User: The target is a PoNi C-terminal domain-containing protein from Pseudoalteromonas.

Target sequence: MDGQIDAVGSPNINRYIYTLWWLALLQACDVAPAHIQEVLDVIGERGKDTLLDNVAIALGDNDRPISPTLYYPEIYQNLSLTFTVPNEQKPDLLNQFAQNWYSKLENLADWHDNHNCECEFEYTDYYIGYWCFELALTANVLKIHKESLEDSVYIPIDLIR

Starting minibinder: MSEAEKKAEELMEEIKEALEELEELLENLDDEDEEKIKELKKEIRKLFRKYFSRVVKAFKEAKKDGNKDFLRDVIKVFNKIYIKFYPVL

This is the structural model for those sequences.
Amino acid sequence: MDGQIDAVGSPNINRYIYTLWWLALLQACDVAPAHIQEVLDVIGERGKDTLLDNVAIALGDNDRPISPTLYYPEIYQNLSLTFTVPNEQKPDLLNQFAQNWYSKLENLADWHDNHNCECEFEYTDYYIGYWCFELALTANVLKIHKESLEDSVYIPIDLIR
Amino acid sequence: MSEAEKKAEELMEEIKEALEELEELLENLDDEDEEKIKELKKEIRKLFRKYFSRVVKAFKEAKKDGNKDFLRDVIKVFNKIYIKFYPVL
């Protein structure tokens, strides 16, 4: 089931992923809360997705309801659960998510094979394409220290505090 | 100016040019043909992936060099691109 639906009624997982990646970069650069709220207003989708709602609240959208459902639970359930499990369980859950994240997106995300530089403009950026920005975002808003995470090509440790 | 700063300025010029190209595509879309709209969306997503990957590379290089001014500039441009094209992603 394709969860997130745009104004044209063409749901796709890429919009979901890019939304989380957008927020991850803004958070990593310490963008002012007012600007983050402007971005969250553009995104909308309040009360529609557990992960987005939890992330948005942690970024300052305090009046936001939290949906009990995810658009893409088969992929993002473990990342979303990180917000509700006890603190001592959070690192292991992130590590488990990172182990399966990239393979779970095979044949679903438009960018998946493009990280291997199959087109001319992306060849030199191949290494960066393996980063799970949504994991870095989650770790930062939940204050999960990078020392508790495994060494993985999918974990963008440079983005985690 | 560091090596990373020079590469970042070149990237910023490429992003500005690509933004102009994307804006022309959006402005010239007065076609009610759903098939053509789908093809245009695919081209926009392809260009977005290209610039997102390059923005991430520039971000990583700037963070390694501690160039906070460039990071802020990259994110400002990225944010403008994202806000404008989010509805069609």

All structures and binding changes here are computed predictions rather than measurements. What does R49H+Y86V do to the binder?

Model: It is predicted to be deleterious. In the binder's second helix, Arg49 lies against target Tyr18 and Trp111, while histidine keeps Trp111 and trades Tyr18 for Trp21. In the third helix, Tyr86 covers target Arg15, Val42 and Ile43, whereas the much smaller valine only grazes Arg15. Either change could be responsible, and the starting design stays.

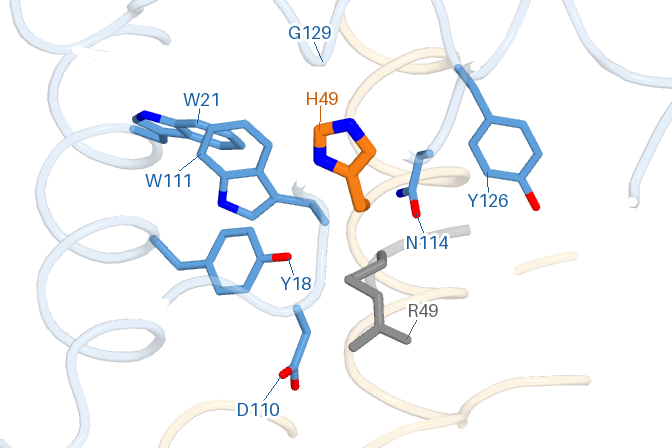
R49H is shown near target Tyr18, Trp21 and Trp111, with the old side chain gray, the new one orange and the target's residues blue. In every panel, a dashed line is a polar contact in that particular model; the text goes by what most predictions agree on, which may be fewer bonds.

User: What about I75V+Y82W, both in the third helix?

Model: The predicted effect is neutral. Binder Val75 keeps isoleucine's contact with target Cys29 and adds Trp22. Binder Tyr82 hydrogen-bonds to the backbone of target Tyr18 and Thr19; tryptophan loses those bonds but stays against Trp22 and reaches Val39. Gains and losses may cancel, and neither change is kept.

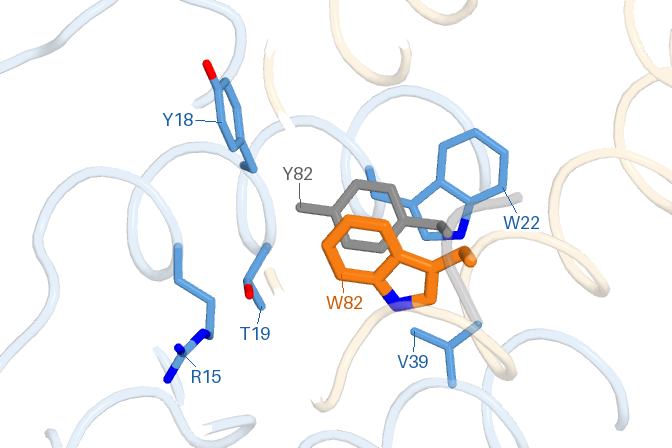
Y82W is shown with target Tyr18, Thr19, Trp22 and Val39.

User: And I75E?

Model: Predicted affinity is much lower, so it is dropped. Binder Ile75 rests against target Cys29, and with glutamate there the binder cannot be placed reliably at all. A likely reason is the cost of taking a charged group out of water and into a nonpolar patch.

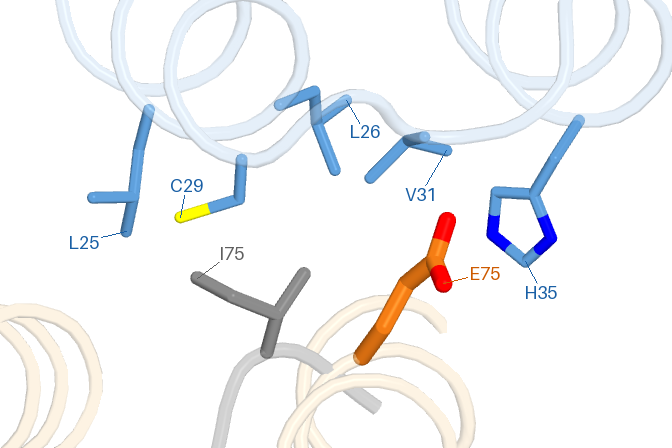
I75E is shown near target Leu25, Leu26, Cys29 and Val31.

User: How does F78M fare?

Model: It is predicted to be beneficial, and this mutant becomes the best design so far. Both phenylalanine and methionine at this third-helix position touch target Trp22, but now binder Phe48 reaches that ring too. Methionine's flexible, nonpolar chain may let its neighbours settle around the tryptophan more easily than a rigid ring does.

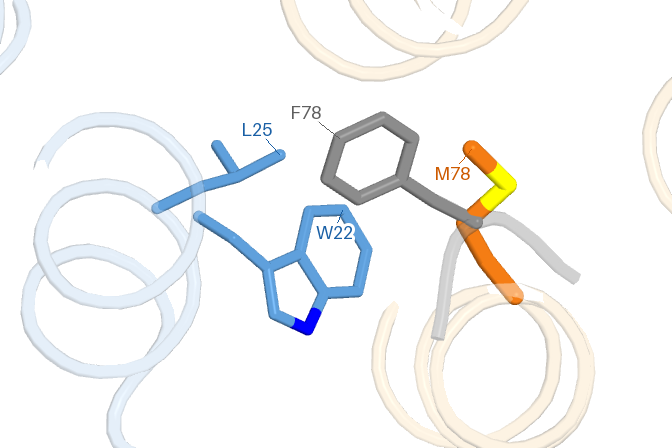
F78M is shown beside target Trp22 and Leu25.

User: With Met78 in place, what does L22M+P87K do?

Model: Predicted affinity is about the same, and the pair is not kept. Binder position 22, in the first helix, has no lasting contact with the target as either residue. Binder position 87 hydrogen-bonds to target Arg15 through its backbone, which lysine does just as proline does.

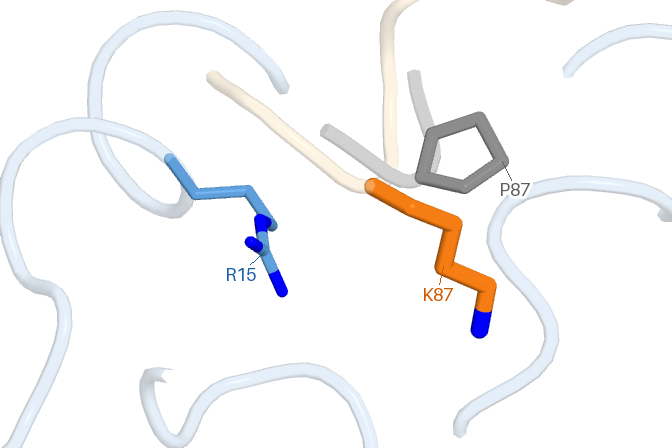
P87K is shown beside target Arg15.

User: What happens with R54A+L89R?

Model: The pair is predicted to destabilize the complex severely and is discarded. Binder Arg54, in the second helix, makes no consistent target contact, while Leu89, at the binder's tip, leans on target Arg15. The mutant has no dependable bound arrangement. An arginine beside Arg15 could be repelled, but losing Arg54 might also affect the binder's own helix.

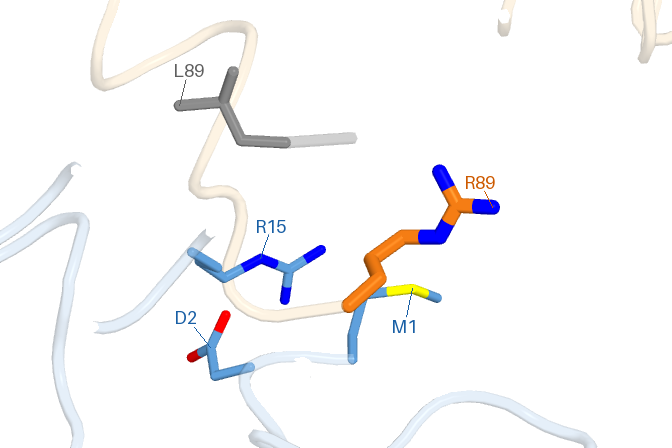
L89R is shown near target Met1, Asp2 and Arg15, with the mutant laid onto the earlier design's pose.

User: And R49H by itself?

Model: The predicted effect is negative, so arginine stays. In the best design so far, binder Arg49 hydrogen-bonds to target Tyr18 and lies against it and Trp111. Histidine touches both rings and Trp21 but loses the bond, and binder Phe48 leaves target Trp22. Arginine's long chain and flat, charged tip probably suit this aromatic cluster better.

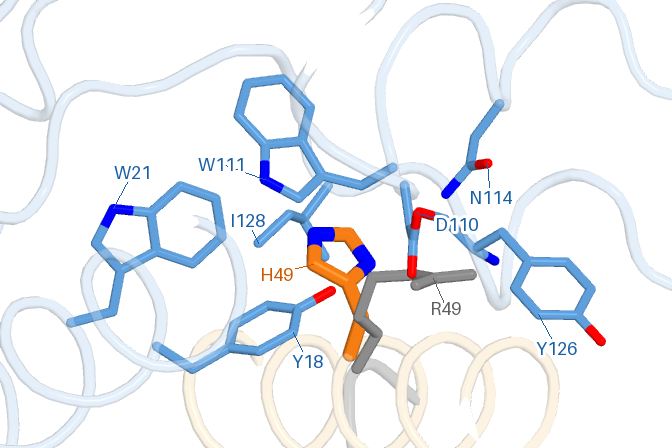
R49H is shown among target Tyr18, Trp21 and Trp111.

User: What does V55I+V56Y do in the second helix?

Model: It is predicted to stabilize the complex greatly, making this the best design so far. Binder Ile55 keeps valine's contact with target Leu25 and adds Trp22. Where binder Val56 touches only target Phe133, tyrosine also meets Trp131, Pro156, Asp158 and Leu159, and hydrogen-bonds to the backbone of Ile157 and Asp158.

The ring seems to fill a pocket while its hydroxyl finds polar partners, outweighing the lost salt bridge between binder Lys60 and target Asp158. Tyrosine gains more contacts, but the credit belongs to the pair.

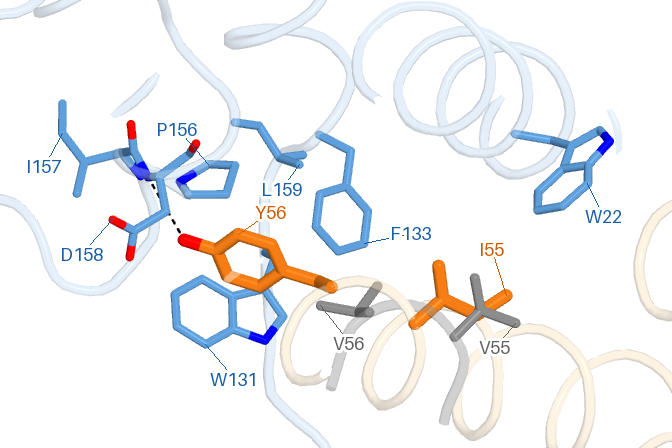
V56Y and V55I are shown with target Trp22, Trp131, Phe133 and Pro156 through Leu159.

User: Building on that, what about K63R+L89Q?

Model: The predicted effect is strongly negative, and both are dropped. Binder Lys63, in the second helix, hydrogen-bonds to the backbone of target Asp158, despite sitting near the positive Lys146; arginine makes no lasting contact. Binder Leu89 lies against target Arg15 and Tyr18, whereas polar glutamine only brushes Arg15. Contacts with target Ala28 also disappear. This is another costly pair that replaces Leu89, which suggests the leucine matters without isolating it.

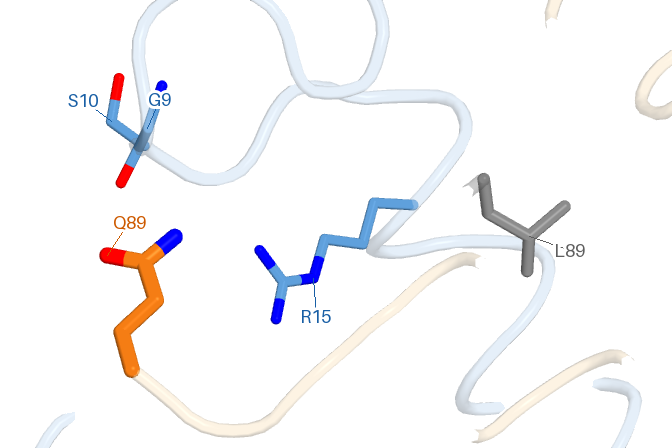
L89Q is shown near target Gly9, Ser10 and Arg15, with the old binder laid onto the new pose.

User: How does R49H+Y86V behave in this background?

Model: Predicted affinity is again lower, so nothing is carried forward. Binder His49 keeps target Trp111, gives up Ile128 and meets Tyr18, Trp21 and Tyr130. Binder Val86 retains a backbone bond to target Arg15 but loses tyrosine's hydrogen bond to Gln4 and its cover of Val42 and Ile43. The binder also sits differently. Since R49H alone is predicted to be deleterious, valine's share is uncertain.

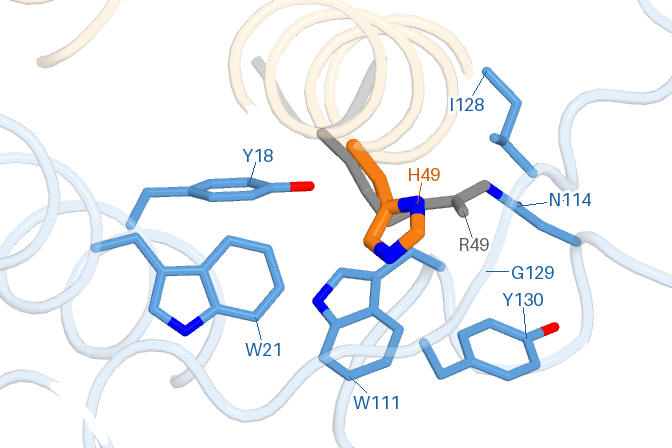
R49H is shown with target Tyr18, Trp21, Trp111, Ile128 and Tyr130.

User: And I75E in this background?

Model: It is predicted to be highly deleterious and is rejected. Binder Ile75 sits between target Trp22 and Cys29. Glutamate leaves Trp22 and lies against Cys29 and Val31, neither of which can balance its charge, and binder Ile55 also loses Trp22. Both glutamate mutants point to a site that needs a nonpolar side chain.

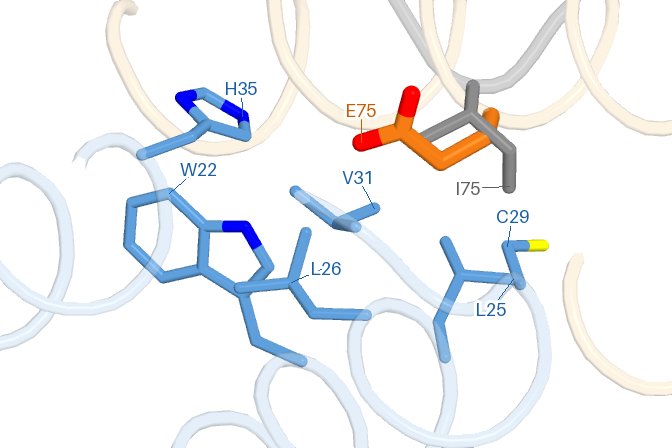
I75E is shown with target Trp22, Cys29 and Val31.

User: What does I55F do?

Model: It is predicted to destabilize the complex, so Ile55 stays. Phenylalanine keeps target Leu25 but exchanges Trp22 for Cys29. Binder Ile75, Tyr82 and Ile83 also lose contacts, with target Trp22, Val39 and Val42 respectively. The ring may be too bulky here, displacing the third helix.

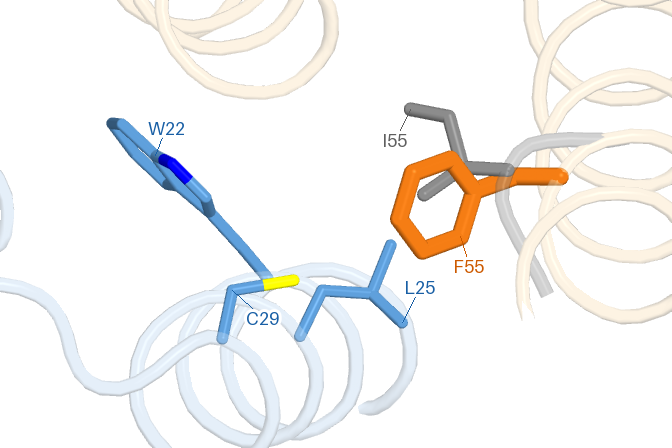
I55F is shown with target Trp22, Leu25 and Cys29.

User: What about K64E+L71M?

Model: The pair is predicted to be neutral and is left out. Binder position 64, in the second helix, makes no regular target contact with either charge. In the third helix, Leu71 and Met71 alike only skim target Cys29. Both sites seem peripheral, and small contact rearrangements elsewhere have no net effect.

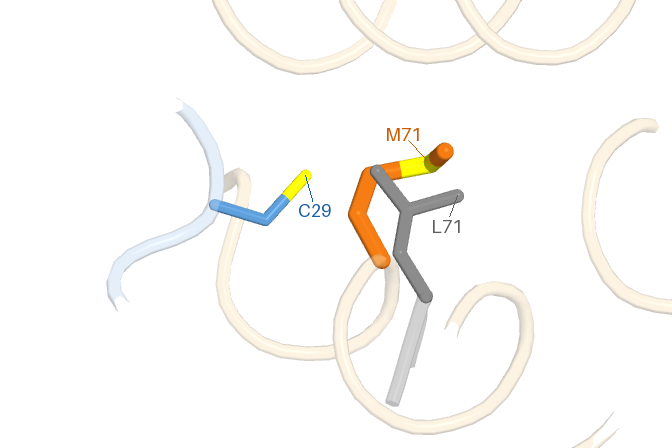
L71M is shown near target Cys29.

User: And N67Q?

Model: Predicted affinity is essentially unchanged, and asparagine stays. Binder position 67 is in the loop between the second and third helices, where neither amide side chain holds on to the target. An extra methylene probably matters little there.

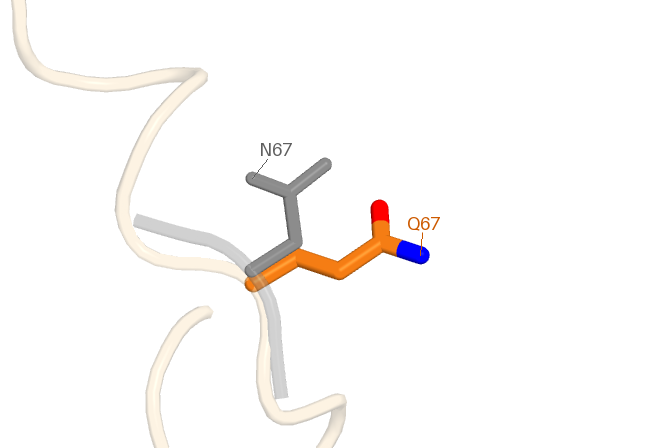
N67Q is shown, with no target residue close enough to be drawn.

User: How does R49L compare with the best design so far?

Model: The predicted effect is negative, and arginine is retained. Leucine keeps target Trp111 and trades Ile128 for Tyr18 and Tyr126, while binder Arg45 and Phe52 lose their contacts with Tyr18. Like histidine, leucine touches several rings yet falls short, suggesting that arginine's reach or charge matters more than hydrophobic contact alone.

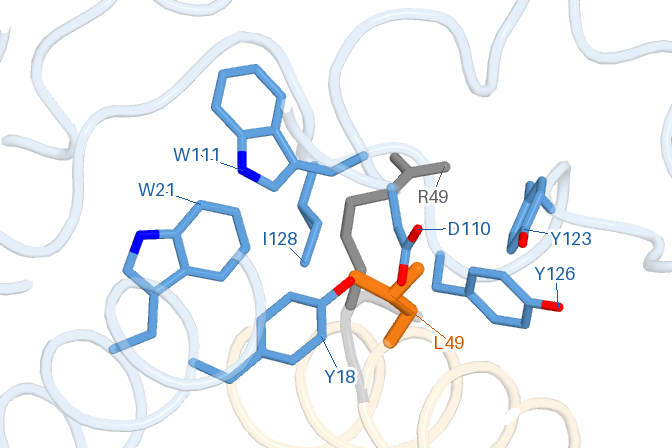
R49L is shown with target Tyr18, Trp111, Tyr126 and Ile128.

User: What happens with F59L?

Model: It is predicted to be neutral, so Phe59 remains. This second-helix ring spans target Ala28, Cys29, Asp158 and Leu159, while leucine keeps only Leu159. New contacts from binder Lys68, Ile75 and Lys76 to target Cys29, Val31 and His35 may compensate.

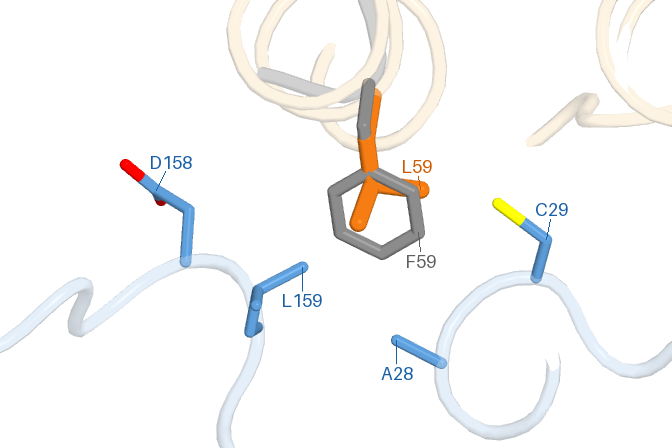
F59L is shown with target Ala28, Cys29, Asp158 and Leu159.

User: And P87N?

Model: Predicted affinity hardly moves, and proline stays. Binder Asn87 keeps the backbone hydrogen bond to target Arg15. As with lysine, the side chain seems unimportant to a contact made by the main chain.

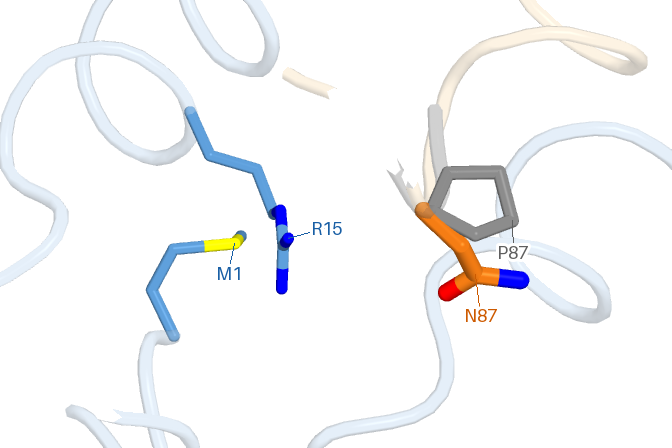
P87N is shown near target Met1 and Arg15.

User: What does S53L do?

Model: It is predicted to be deleterious and is not kept. Binder Ser53, in the second helix, sits lightly against target Ile128, Gly129 and Trp131. Leucine meets Phe133 instead, while binder Arg49 loses target Ile128, and Arg45 and Phe52 lose Tyr18. A small residue probably lets this helix lie closer to the target's loop.

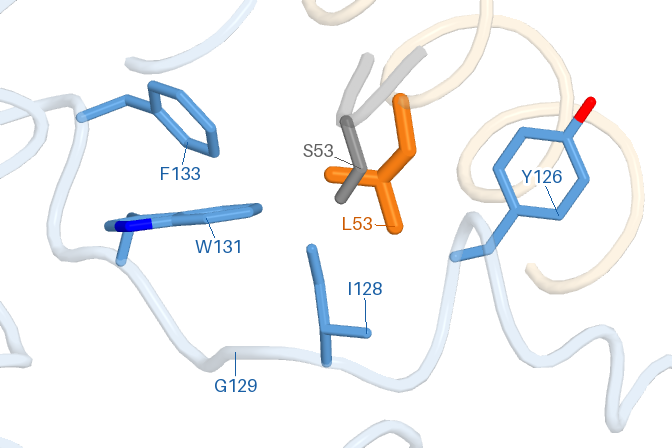
S53L is shown with target Ile128, Gly129, Trp131 and Phe133.

User: Which design is best overall, and what does this target want?

Model: The best carries V55I+V56Y+F78M, with much higher predicted affinity than the start and a confidently modelled interface.

Its sequence is: MSEAEKKAEELMEEIKEALEELEELLENLDDEDEEKIKELKKEIRKLFRKYFSRIYKAFKEAKKDGNKDFLRDVIKVMNKIYIKFYPVL

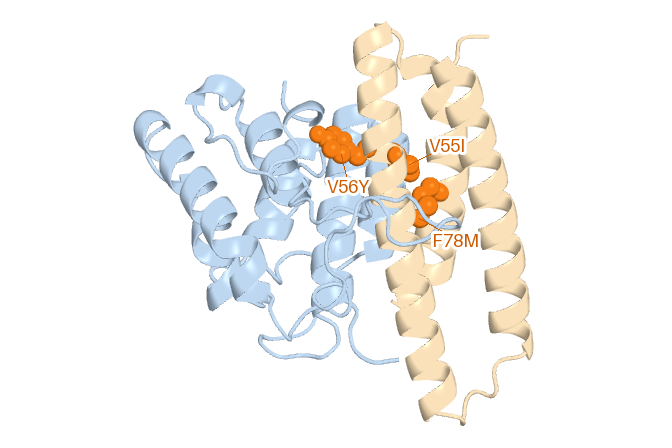
The whole final complex is shown, target pale blue and binder pale orange, with side chains that differ from the start as orange spheres.

The predictions favor nonpolar side chains from the binder's second and third helices around target Trp22, Leu25 and Cys29: a moderately sized isoleucine at 55, a branched hydrophobic residue at 75 and a flexible methionine at 78. Binder Phe52 and Asn79 also meet Trp22, though neither is varied. Alongside Ile55, they favor tyrosine at 56, with its ring near target Trp131 and Phe133 and hydrogen bonds to the backbone of Ile157 and Asp158.

They also favor arginine at binder position 49, against target Trp111, and a small serine at 53. Keeping binder Lys63, Tyr86 and Leu89 looks prudent, as does Arg54, though each is changed only in pairs. Binder positions 22, 64, 67, 71 and 87 appear tolerant, and leucine can stand in at 59.

The changes to avoid, by these predictions, are a negative charge at 75 above all, extra bulk at 53 or 55, histidine or leucine at 49, and probably a polar or positive side chain at 89.